User: My target is the site-specific recombinase XerD from Ferrimonas: MGQLMPGDTSAELLSLSPALVYLQELGSDLSRQKMISYLNVIARLLNLDHYRQIDWAVIGKPQVLYLLDQLRRGALMRRPSDQGRSPNTVNLYLALIKGVARRAYEMGLYEHRHYSQIQSIRRLRGSRVSKGREVSKAEIQSLLTQCRQDSGPKGCRDFALLSLLFGTGVRRAELVGIDLAHLDRDQATVRVIGKGNKERLLYLNPSTLTALIEYIDTLRGDADGPLFQPITKLGDLISRRMTPQAVKVIIDARNRQARVASFSPHDGRRTFATQLLGKGVDLHTVQRLMGHASIDTTRQYDMRGEEVMRQAVSLLE

The starting minibinder is: SIEDIATKEQLETFRKLASSNPDKTIEQLLIEWALAFEDTEEGDWTEEQLAEKFEVLKKIFEEEFQ

Predicted starting complex, target first:
Amino acid sequence: MGQLMPGDTSAELLSLSPALVYLQELGSDLSRQKMISYLNVIARLLNLDHYRQIDWAVIGKPQVLYLLDQLRRGALMRRPSDQGRSPNTVNLYLALIKGVARRAYEMGLYEHRHYSQIQSIRRLRGSRVSKGREVSKAEIQSLLTQCRQDSGPKGCRDFALLSLLFGTGVRRAELVGIDLAHLDRDQATVRVIGKGNKERLLYLNPSTLTALIEYIDTLRGDADGPLFQPITKLGDLISRRMTPQAVKVIIDARNRQARVASFSPHDGRRTFATQLLGKGVDLHTVQRLMGHASIDTTRQYDMRGEEVMRQAVSLLE
Amino acid sequence: SIEDIATKEQLETFRKLASSNPDKTIEQLLIEWALAFEDTEEGDWTEEQLAEKFEVLKKIFEEEFQ
């Protein structure tokens, strides 16, 4: 009995799938493809390879709450985020789950109480707009001074790390992904992997470049590999990539030591952008320095644009 | 249409930013808006798409917050 009989087709098995019924009732191919992408994220959170493998009969309120918590925390995002998924994105997942659950109930897979418990789950409130702050120039100087007062290896590394964060607005995930080979001392640039898995350049002002060179020449050395590396309690660099969470740990420790109010690595990006706007840098240049949009075409570098970006970051000396 | 250029969440987020931050310029508001979406799948856009969204948001700012 290893094969399906004629008449017991994949169509009959598919008609028993509440997710497939839900998807077929969507009004556009674009909406369907988006919801398939979401269903596959859900499948992977359940340790499955494909959304067709989800057994909706065993998905109850506790499983849905687990999924929503993981989604809110940013599980399976391509790039880690300090903020996870937005409430509205999590609510789209909840609406999807409720829609599929309705089809499961109509198909007889749920008792009424089970269905009512899933439907009772409330939407998240809010937006993404209330979590960050700008870090003042005085606070930045206090942090950098505290790093200098730490005579150990962590002081040197953290001085360079914070200088890069505030001097370029680099994303936390990008920062930990920088290899030594991505630094060009002569051009004062760092290559990073940005949106859409595309490369972009960070332009370094003189003080940021100096901080990086000091760290490399006095502590890190010239070996291939990650630019920023973990440091043991004994002060030894470990030749491996730092985690994005380690950046937050570093920031929290330096905030405490410098008596600076809490901020996230994402607030470094906010501060960088706000300072550039305050110096009169145009919005287009700020957006390019931030890497807010992917460049989808292969086009020659615009040398005039590169000079504008170099001049902009130099305003933050 | 507006809905073809910016999602309901994108528009709602901008209105909250603008109403909550009356002292910020339109450029500052657009930066904060872009930061809110930069690490999401909803924020995977081209420079052309971002410019179109910015034009819609500028229009909302002029019509509803000036």
């Amino acid at each position: 009995m290893g094969q399906l009989m004629p008449g017991d087709t994949s169509a009959e098995l598919l008609s028993l799938s509440p997710a497939l019924v839900y998807l077929q009732e969507l009004g556009s191919d674009l909406s369907r493809q988006k919801m398939i992408s979401y269903l596959n994220v859900i499948a992977r959170l359940l340790n499955l390879d494909h959304y067709r493998q989800i057994d909706w009969a065993v998905i109850g309120k506790p499983q849905v709450l687990y999924l929503l918590d993981q989604l809110r925390r940013g599980a399976l995002m391509r790039r880690p985020s300090d903020q996870g998924r937005s409430p509205n994105t999590v609510n789209l997942y909840l609406a999807l789950i409720k829609g599929v659950a309705r089809r499961a109930y109509e198909m007889g897979l749920y008792e009424h109480r089970h269905y009512s418990q899933i439907q009772s789950i409330r939407r998240l409130r809010g937006s993404r707009v209330s979590k960050g702050r700008e870090v003042s120039k005085a606070e930045i100087q206090s942090l950098l001074t505290q790093c200098r007062q730490d005579s150990g290896p962590k002081g040197c590394r953290d001085f360079a790390l914070l200088s890069l964060l505030f001097g370029t607005g680099v994303r936390r995930a990008e920062l930990v992904g920088i290899d030594l080979a991505h630094l060009d001392r002569d051009q004062a640039t760092v290559r990073v992997i940005g949106k859409g898995n595309k490369e972009r350049l960070l332009y370094l002002n003189p003080s940021t470049l100096t901080a990086l060179i000091e760290y490399i020449d006095t502590l890190r050395g010239d070996a291939d590999g990650p630019l920023f590396q973990p440091i043991t309690k004994l002060g030894d660099l470990i030749s491996r990539r730092m985690t994005p969470q380690a950046v937050k740990v570093i920031i929290d420790a330096r905030n405490r030591q410098a008596r600076v109010a809490s901020f996230s690595p994402h607030d470094g990006r906010r501060t960088f952008a706000t300072q550039l706007l305050g110096k009169g840098v145009d919005l287009h240049t700020v957006q390019r320095l931030m890497g807010h949009a992917s460049i989808d075409t292969t086009r020659q570098y615009d040398m005039r644009g590169e000079e504008v970006m170099r001049q902009a970051v130099s305003l933050l000396e | 249409s507006i809905e073809d250029i910016a999602t309901k969440e994108q528009l709602e987020t901008f209105r909250k930013l603008a109403s909550s931050n009356p002292d910020k310029t339109i450029e500052q508001l657009l930066i904060e808006w872009a930061l809110a979406f930069e690490d999401t799948e909803e924020g995977d856009w081209t420079e052309e798409q971002l410019a179109e969204k910015f034009e819609v948001l500028k229009k909302i700012f002029e019509e509803e917050f000036q």

How does it sit?

Model: Its second helix lays Leu30, Ile31 and Leu35 across a largely nonpolar target patch including Leu277, Leu283, Val286 and Met290. In the following loop, Glu38 pairs with the target's Arg171 and Arg269, while Trp45 hydrogen-bonds to the target's backbone. The first and third helices add flanking contacts. All structures and binding effects here are computed, with no experiment behind them.

Swaps always concern the binder, and residues numbered above 66 always belong to the target.

User: What happens with Lys8 to Glu and Glu9 to Asn?

Model: Predicted binding is essentially unchanged, so the starting design remains the parent, the best design so far and the basis of the next candidate. In the first helix, position 8 makes no lasting contact either way. Asn9 still touches Asn88 and adds a hydrogen bond to Arg123, and the binder's Ile2 gains packing, without evident benefit.

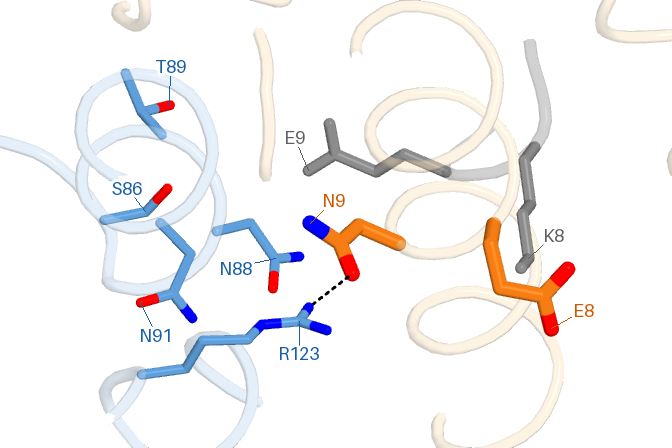
Glu9 to Asn and Lys8 to Glu with Asn88 and Arg123, showing old side chains in gray, new ones in orange and target residues in blue. Throughout, dashed lines are the polar contacts of just the one model drawn; a bond that most other predictions lack is treated as absent in the text.

User: What about Asp39 to Ile, Trp45 to Val and Phe54 to Lys?

Model: The predicted effect is strongly negative, and no reliable pose emerges. In the parent, Asp39 pairs with Arg171, Trp45 rests on Ala293, and Phe54 covers Leu283 and Gln287. Removing an acid and both aromatic side chains may cost too much, though their shares cannot be separated.

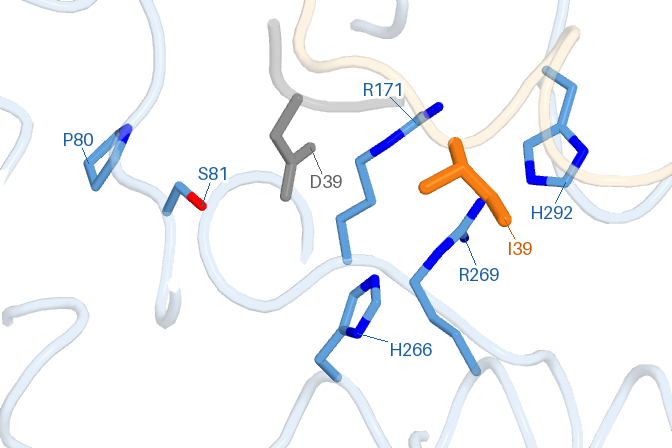
Asp39 to Ile, overlaid on the parent's pose near Arg171 and Arg269.

User: And Leu35 to Glu with Glu47 to Ile?

Model: This candidate is a much poorer predicted binder. The pose shifts, and Glu35 makes polar contacts with His266, Arg269 and His292, which may not repay burying a charge beside Met290. In the third helix, Ile47 touches Ala293 but gives up salt bridges to Arg288 and Arg299.

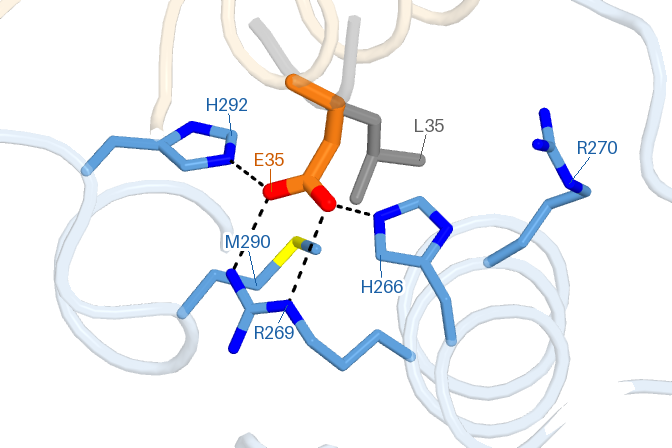
Leu35 to Glu among His266, Arg269, Met290 and His292.

User: How do Leu35 to Ile and Glu38 to Met fare?

Model: They are predicted to weaken binding. Ile35 keeps most of leucine's packing, losing His292. Met38 merely leans on His292, without glutamate's salt bridges or hydrogen bonds, which seems the likelier cost.

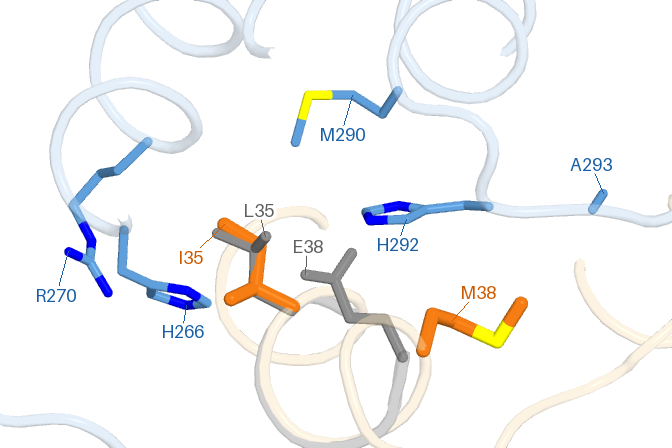
Glu38 to Met and Leu35 to Ile near Met290 and His292, with the parent overlaid on the new pose.

User: What comes of Glu9 to Asp and Lys16 to Gln?

Model: The calculation strongly disfavors the pair and cannot place the binder with confidence. In the parent, Glu9 touches Asn88 and Lys16 touches Ser127. Those modest contacts do not explain so large an effect.

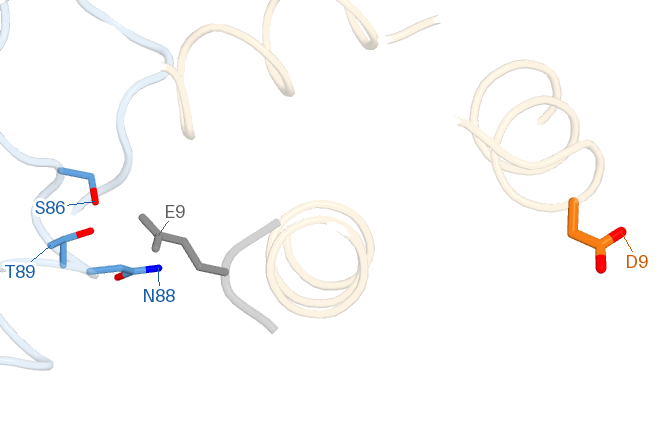
Glu9 to Asp, overlaid on the parent's pose near Ser86, Asn88 and Thr89.

User: Suppose the swaps are Glu12 to Ser, Glu27 to Leu and Glu38 to Gln?

Model: The predicted effect is negative. Position 12 stays unengaged, and Leu27 reaches Leu283 as well as Leu277. Gln38 has glutamate's shape but loses both salt bridges and makes only a hydrogen bond to Arg269, suggesting that this basic site wants a negative charge.

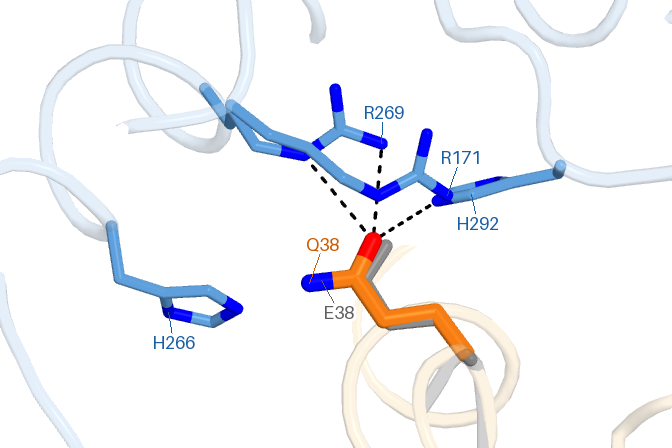
Glu38 to Gln near Arg171 and Arg269, with the parent overlaid on the new pose.

User: What of Ile31 to Glu and Asp44 to Glu?

Model: They are predicted to weaken binding sharply, leaving no dependable placement. Ile31 nestles among Leu277, Leu283 and Val286 in the parent, where a carboxylate would probably be costly to bury. Asp44 only grazes Lys195, so its swap is the weaker suspect.

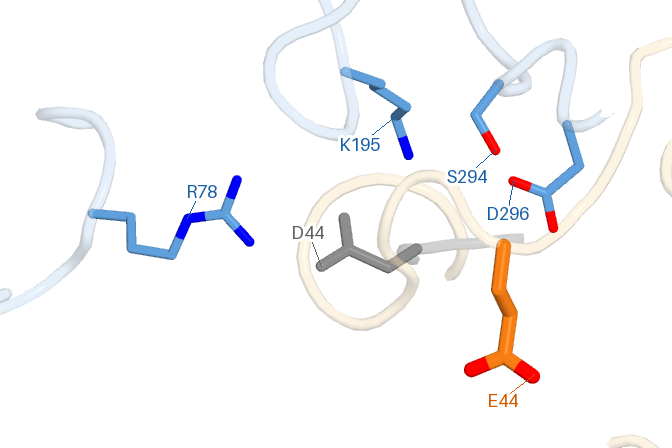
Asp44 to Glu, overlaid on the parent's pose near Lys195 and Ser294.

User: And Lys16 to Gly with Glu27 to Arg?

Model: That makes a far poorer predicted binder, with no trustworthy pose. The parent's Lys16 lies against Ser127 and its Glu27 against Leu277. Glycine may loosen the first helix, and arginine brings positive charge toward an already basic target, so either could be responsible.

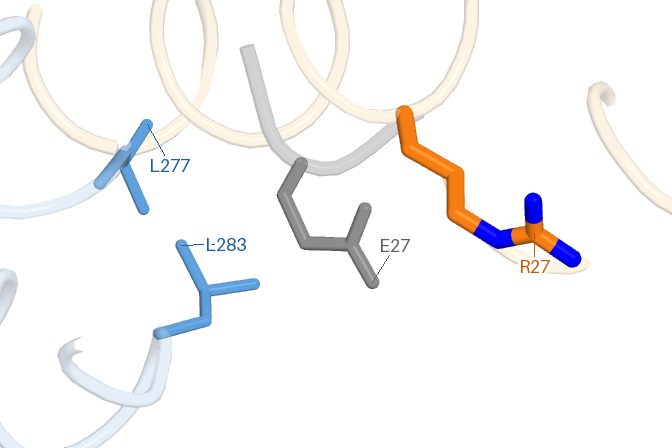
Glu27 to Arg, overlaid on the parent's pose near Leu277 and Leu283.

User: How about Glu42 to Trp, Thr46 to Trp and Phe54 to Ser?

Model: This candidate is heavily disfavored by the calculation, and it docks differently. Glu42 and Thr46 have little contact to begin with, and neither tryptophan finds a pocket: Trp42 brushes Leu92 and Trp46 holds on to nothing. Ser54 still meets Leu283 but loses Gln287, and probably covers that surface less well than a phenyl ring.

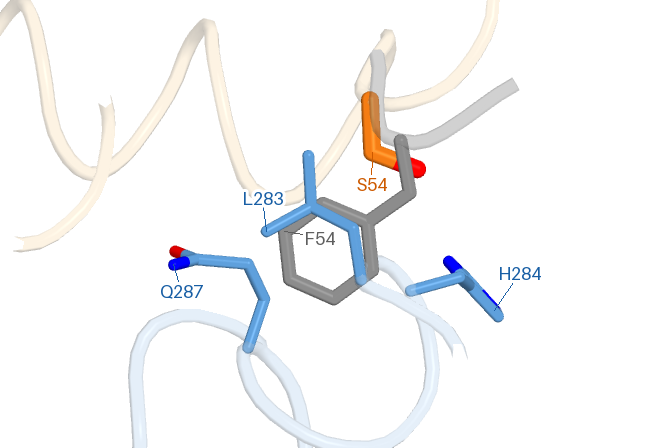
Phe54 to Ser beside Leu283, His284 and Gln287.

User: What do Leu35 to Met, Asp44 to Asn and Trp45 to Pro do?

Model: They are predicted to strengthen binding, and this candidate becomes the parent. In a shifted pose, the flexible, uncharged Met35 keeps His266, Arg270 and Met290, trading His292 for Arg269. Asn44 hydrogen-bonds to the backbone of Gly291 and lies against His292 and Ala293, where aspartate only grazes Lys195. Pro45 loses tryptophan's contacts with His292 and Ala293 but keeps the backbone pairing with Ser294, and may stiffen the loop. The gain comes although Glu38 loses its hydrogen bonds to Lys195 and His266, and no single swap can take the credit.

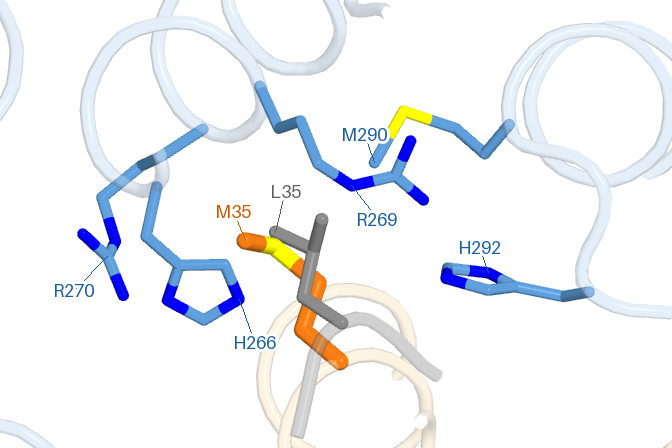
Leu35 to Met among His266, Arg269, Arg270 and Met290.

User: From there, what about Lys16 to Glu and Glu27 to Asp?

Model: The predicted effect is positive, so both swaps join the parent. Lys16 has no lasting contact in the shifted pose, whereas Glu16 hydrogen-bonds to Ser127 and touches Val129. Asp27 stays on Leu277, now joined by Gln28. Ile31 trades Ala273 for Gln287, which Phe54 releases. An acid at 16 may suit a target loop that carries Arg128, but the shorter side chain at 27 could matter too.

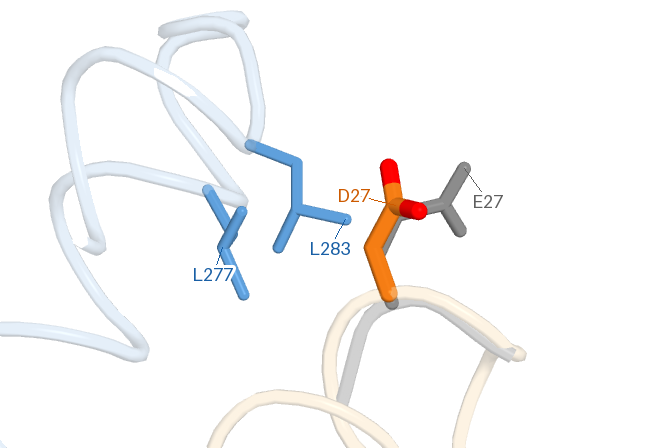
Glu27 to Asp beside Leu277 and Leu283.

User: And Asp27 to Met, Glu38 to Tyr and Glu47 to Arg?

Model: Binding is predicted to weaken greatly, and the pose becomes uncertain. Asp27 rests on Leu277 in the parent, Glu38 pairs with Arg171 and Arg269, and Glu47 pairs with Arg288. The swaps remove all three acids and put a positive charge where one faces an arginine, plausibly spoiling the charge match.

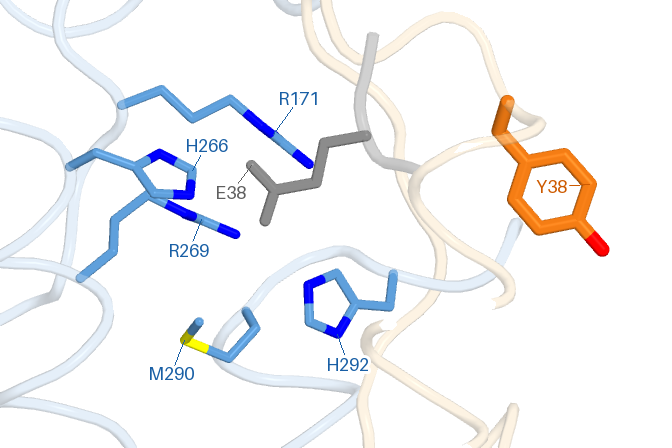
Glu38 to Tyr, overlaid on the parent's pose near Arg171, Arg269 and His292.

User: What is the effect of Glu9 to Asn with Glu41 to Pro?

Model: The calculation strongly disfavors it. Glu9 forms a salt bridge with Arg128 in this parent, while Asn9 turns to Arg123. The pose shifts, Glu16 and Leu17 leave Val129, and position 41, previously free, meets the target's Ser31 and Met35. Asn9 is tolerated in the starting design, so the cost may come from its new setting or from proline reshaping the loop.

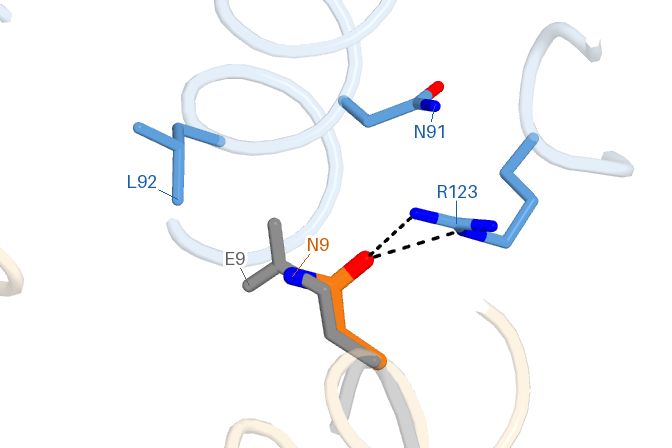
Glu9 to Asn near Asn91 and Arg123, with the parent overlaid on the new pose.

User: How do Glu32 to Leu, Glu38 to Asp and Asp39 to His fare?

Model: The predicted effect is about neutral, and the parent stays. Leu32 touches Arg270 without the salt bridge. His39 loses a backbone hydrogen bond to Lys195, which Phe37 and Thr40 engage instead. Asp38 keeps the pairing with Arg171 and Arg269, supporting the idea that charge matters more than length there.

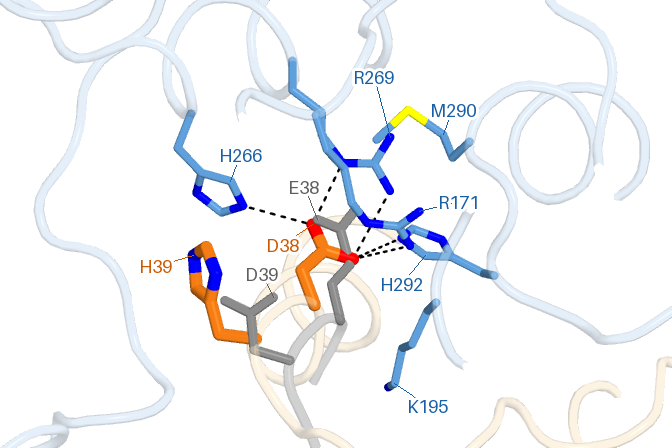
Glu38 to Asp and Asp39 to His near Arg171, Lys195, His266 and Arg269.

User: What about Glu16 to Lys, Gln28 to Glu and Asn44 to Asp?

Model: The calculation has no clear preference, so the parent is kept. Lys16 loses Ser127 and Val129, and Glu28 only skims Leu277 and Thr274. Asp44 exchanges the hydrogen bond to Gly291 for salt bridges with Arg79 and Lys195. Gains and losses may cancel, and neither Glu16 nor Asn44 appears indispensable.

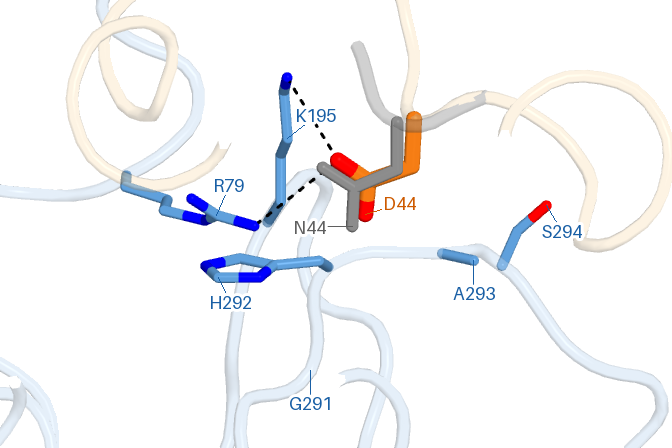
Asn44 to Asp near Arg79, Lys195 and Gly291, with the parent overlaid on the new pose.

User: And Glu9 to Asp, Ala34 to Ile and Phe61 to Tyr?

Model: This is a poorer predicted binder. Asp9 keeps the salt bridge to Arg128 but not the packing, Ile34 meets His292 as alanine does, and position 61 stays off the target. The pose shifts, with Glu16 leaving Val129, Gln28 leaving Leu277 and Ile31 leaving Val286. Extra bulk at 34 might displace the helix, though that swap is not isolated.

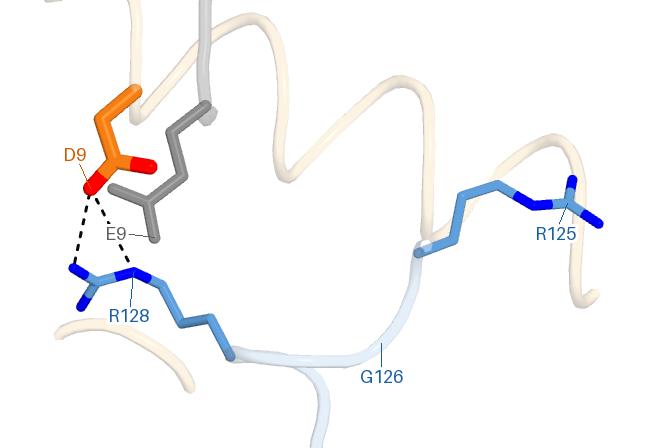
Glu9 to Asp beside Arg125, Gly126 and Arg128.

User: Which design is best overall, and what does this target want?

Model: The best predicted binder, far ahead of the start, carries Lys16 to Glu, Glu27 to Asp, Leu35 to Met, Asp44 to Asn and Trp45 to Pro.

Its sequence is: SIEDIATKEQLETFRELASSNPDKTIDQLLIEWAMAFEDTEEGNPTEEQLAEKFEVLKKIFEEEFQ

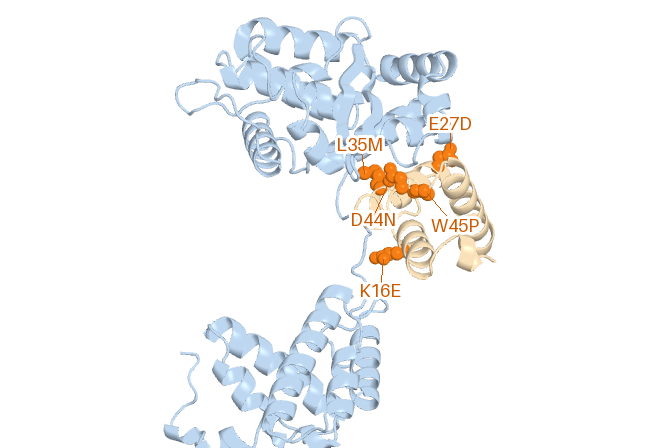
The final complex, with the target in pale blue, the binder in pale orange and the side chains that differ from the start as orange spheres.

The predictions favor a nonpolar center bordered by acids. Leu30, Ile31 and Phe54 cover the patch around Leu283, Met35 reaches Met290, and the small Ala34 fits against His292. The clearest preference is for a carboxylate at 38, either Glu or Asp, facing Arg171 and Arg269. Glu9 and Glu47 pair with Arg128 and Arg288 on the flanks, while the salt bridge from Glu32 appears replaceable. At 45, proline serves to hold the backbone of Ser294, and 44 accepts Asn or Asp.

The predictions argue against charges at 31, 35 or 54, against losing the acids at 38 and 47, and against giving up the ring at 54. Glycine in the first helix, proline at 41 and bulk at 34 also deserve caution. Each of these preferences is inferred from swaps made in combination.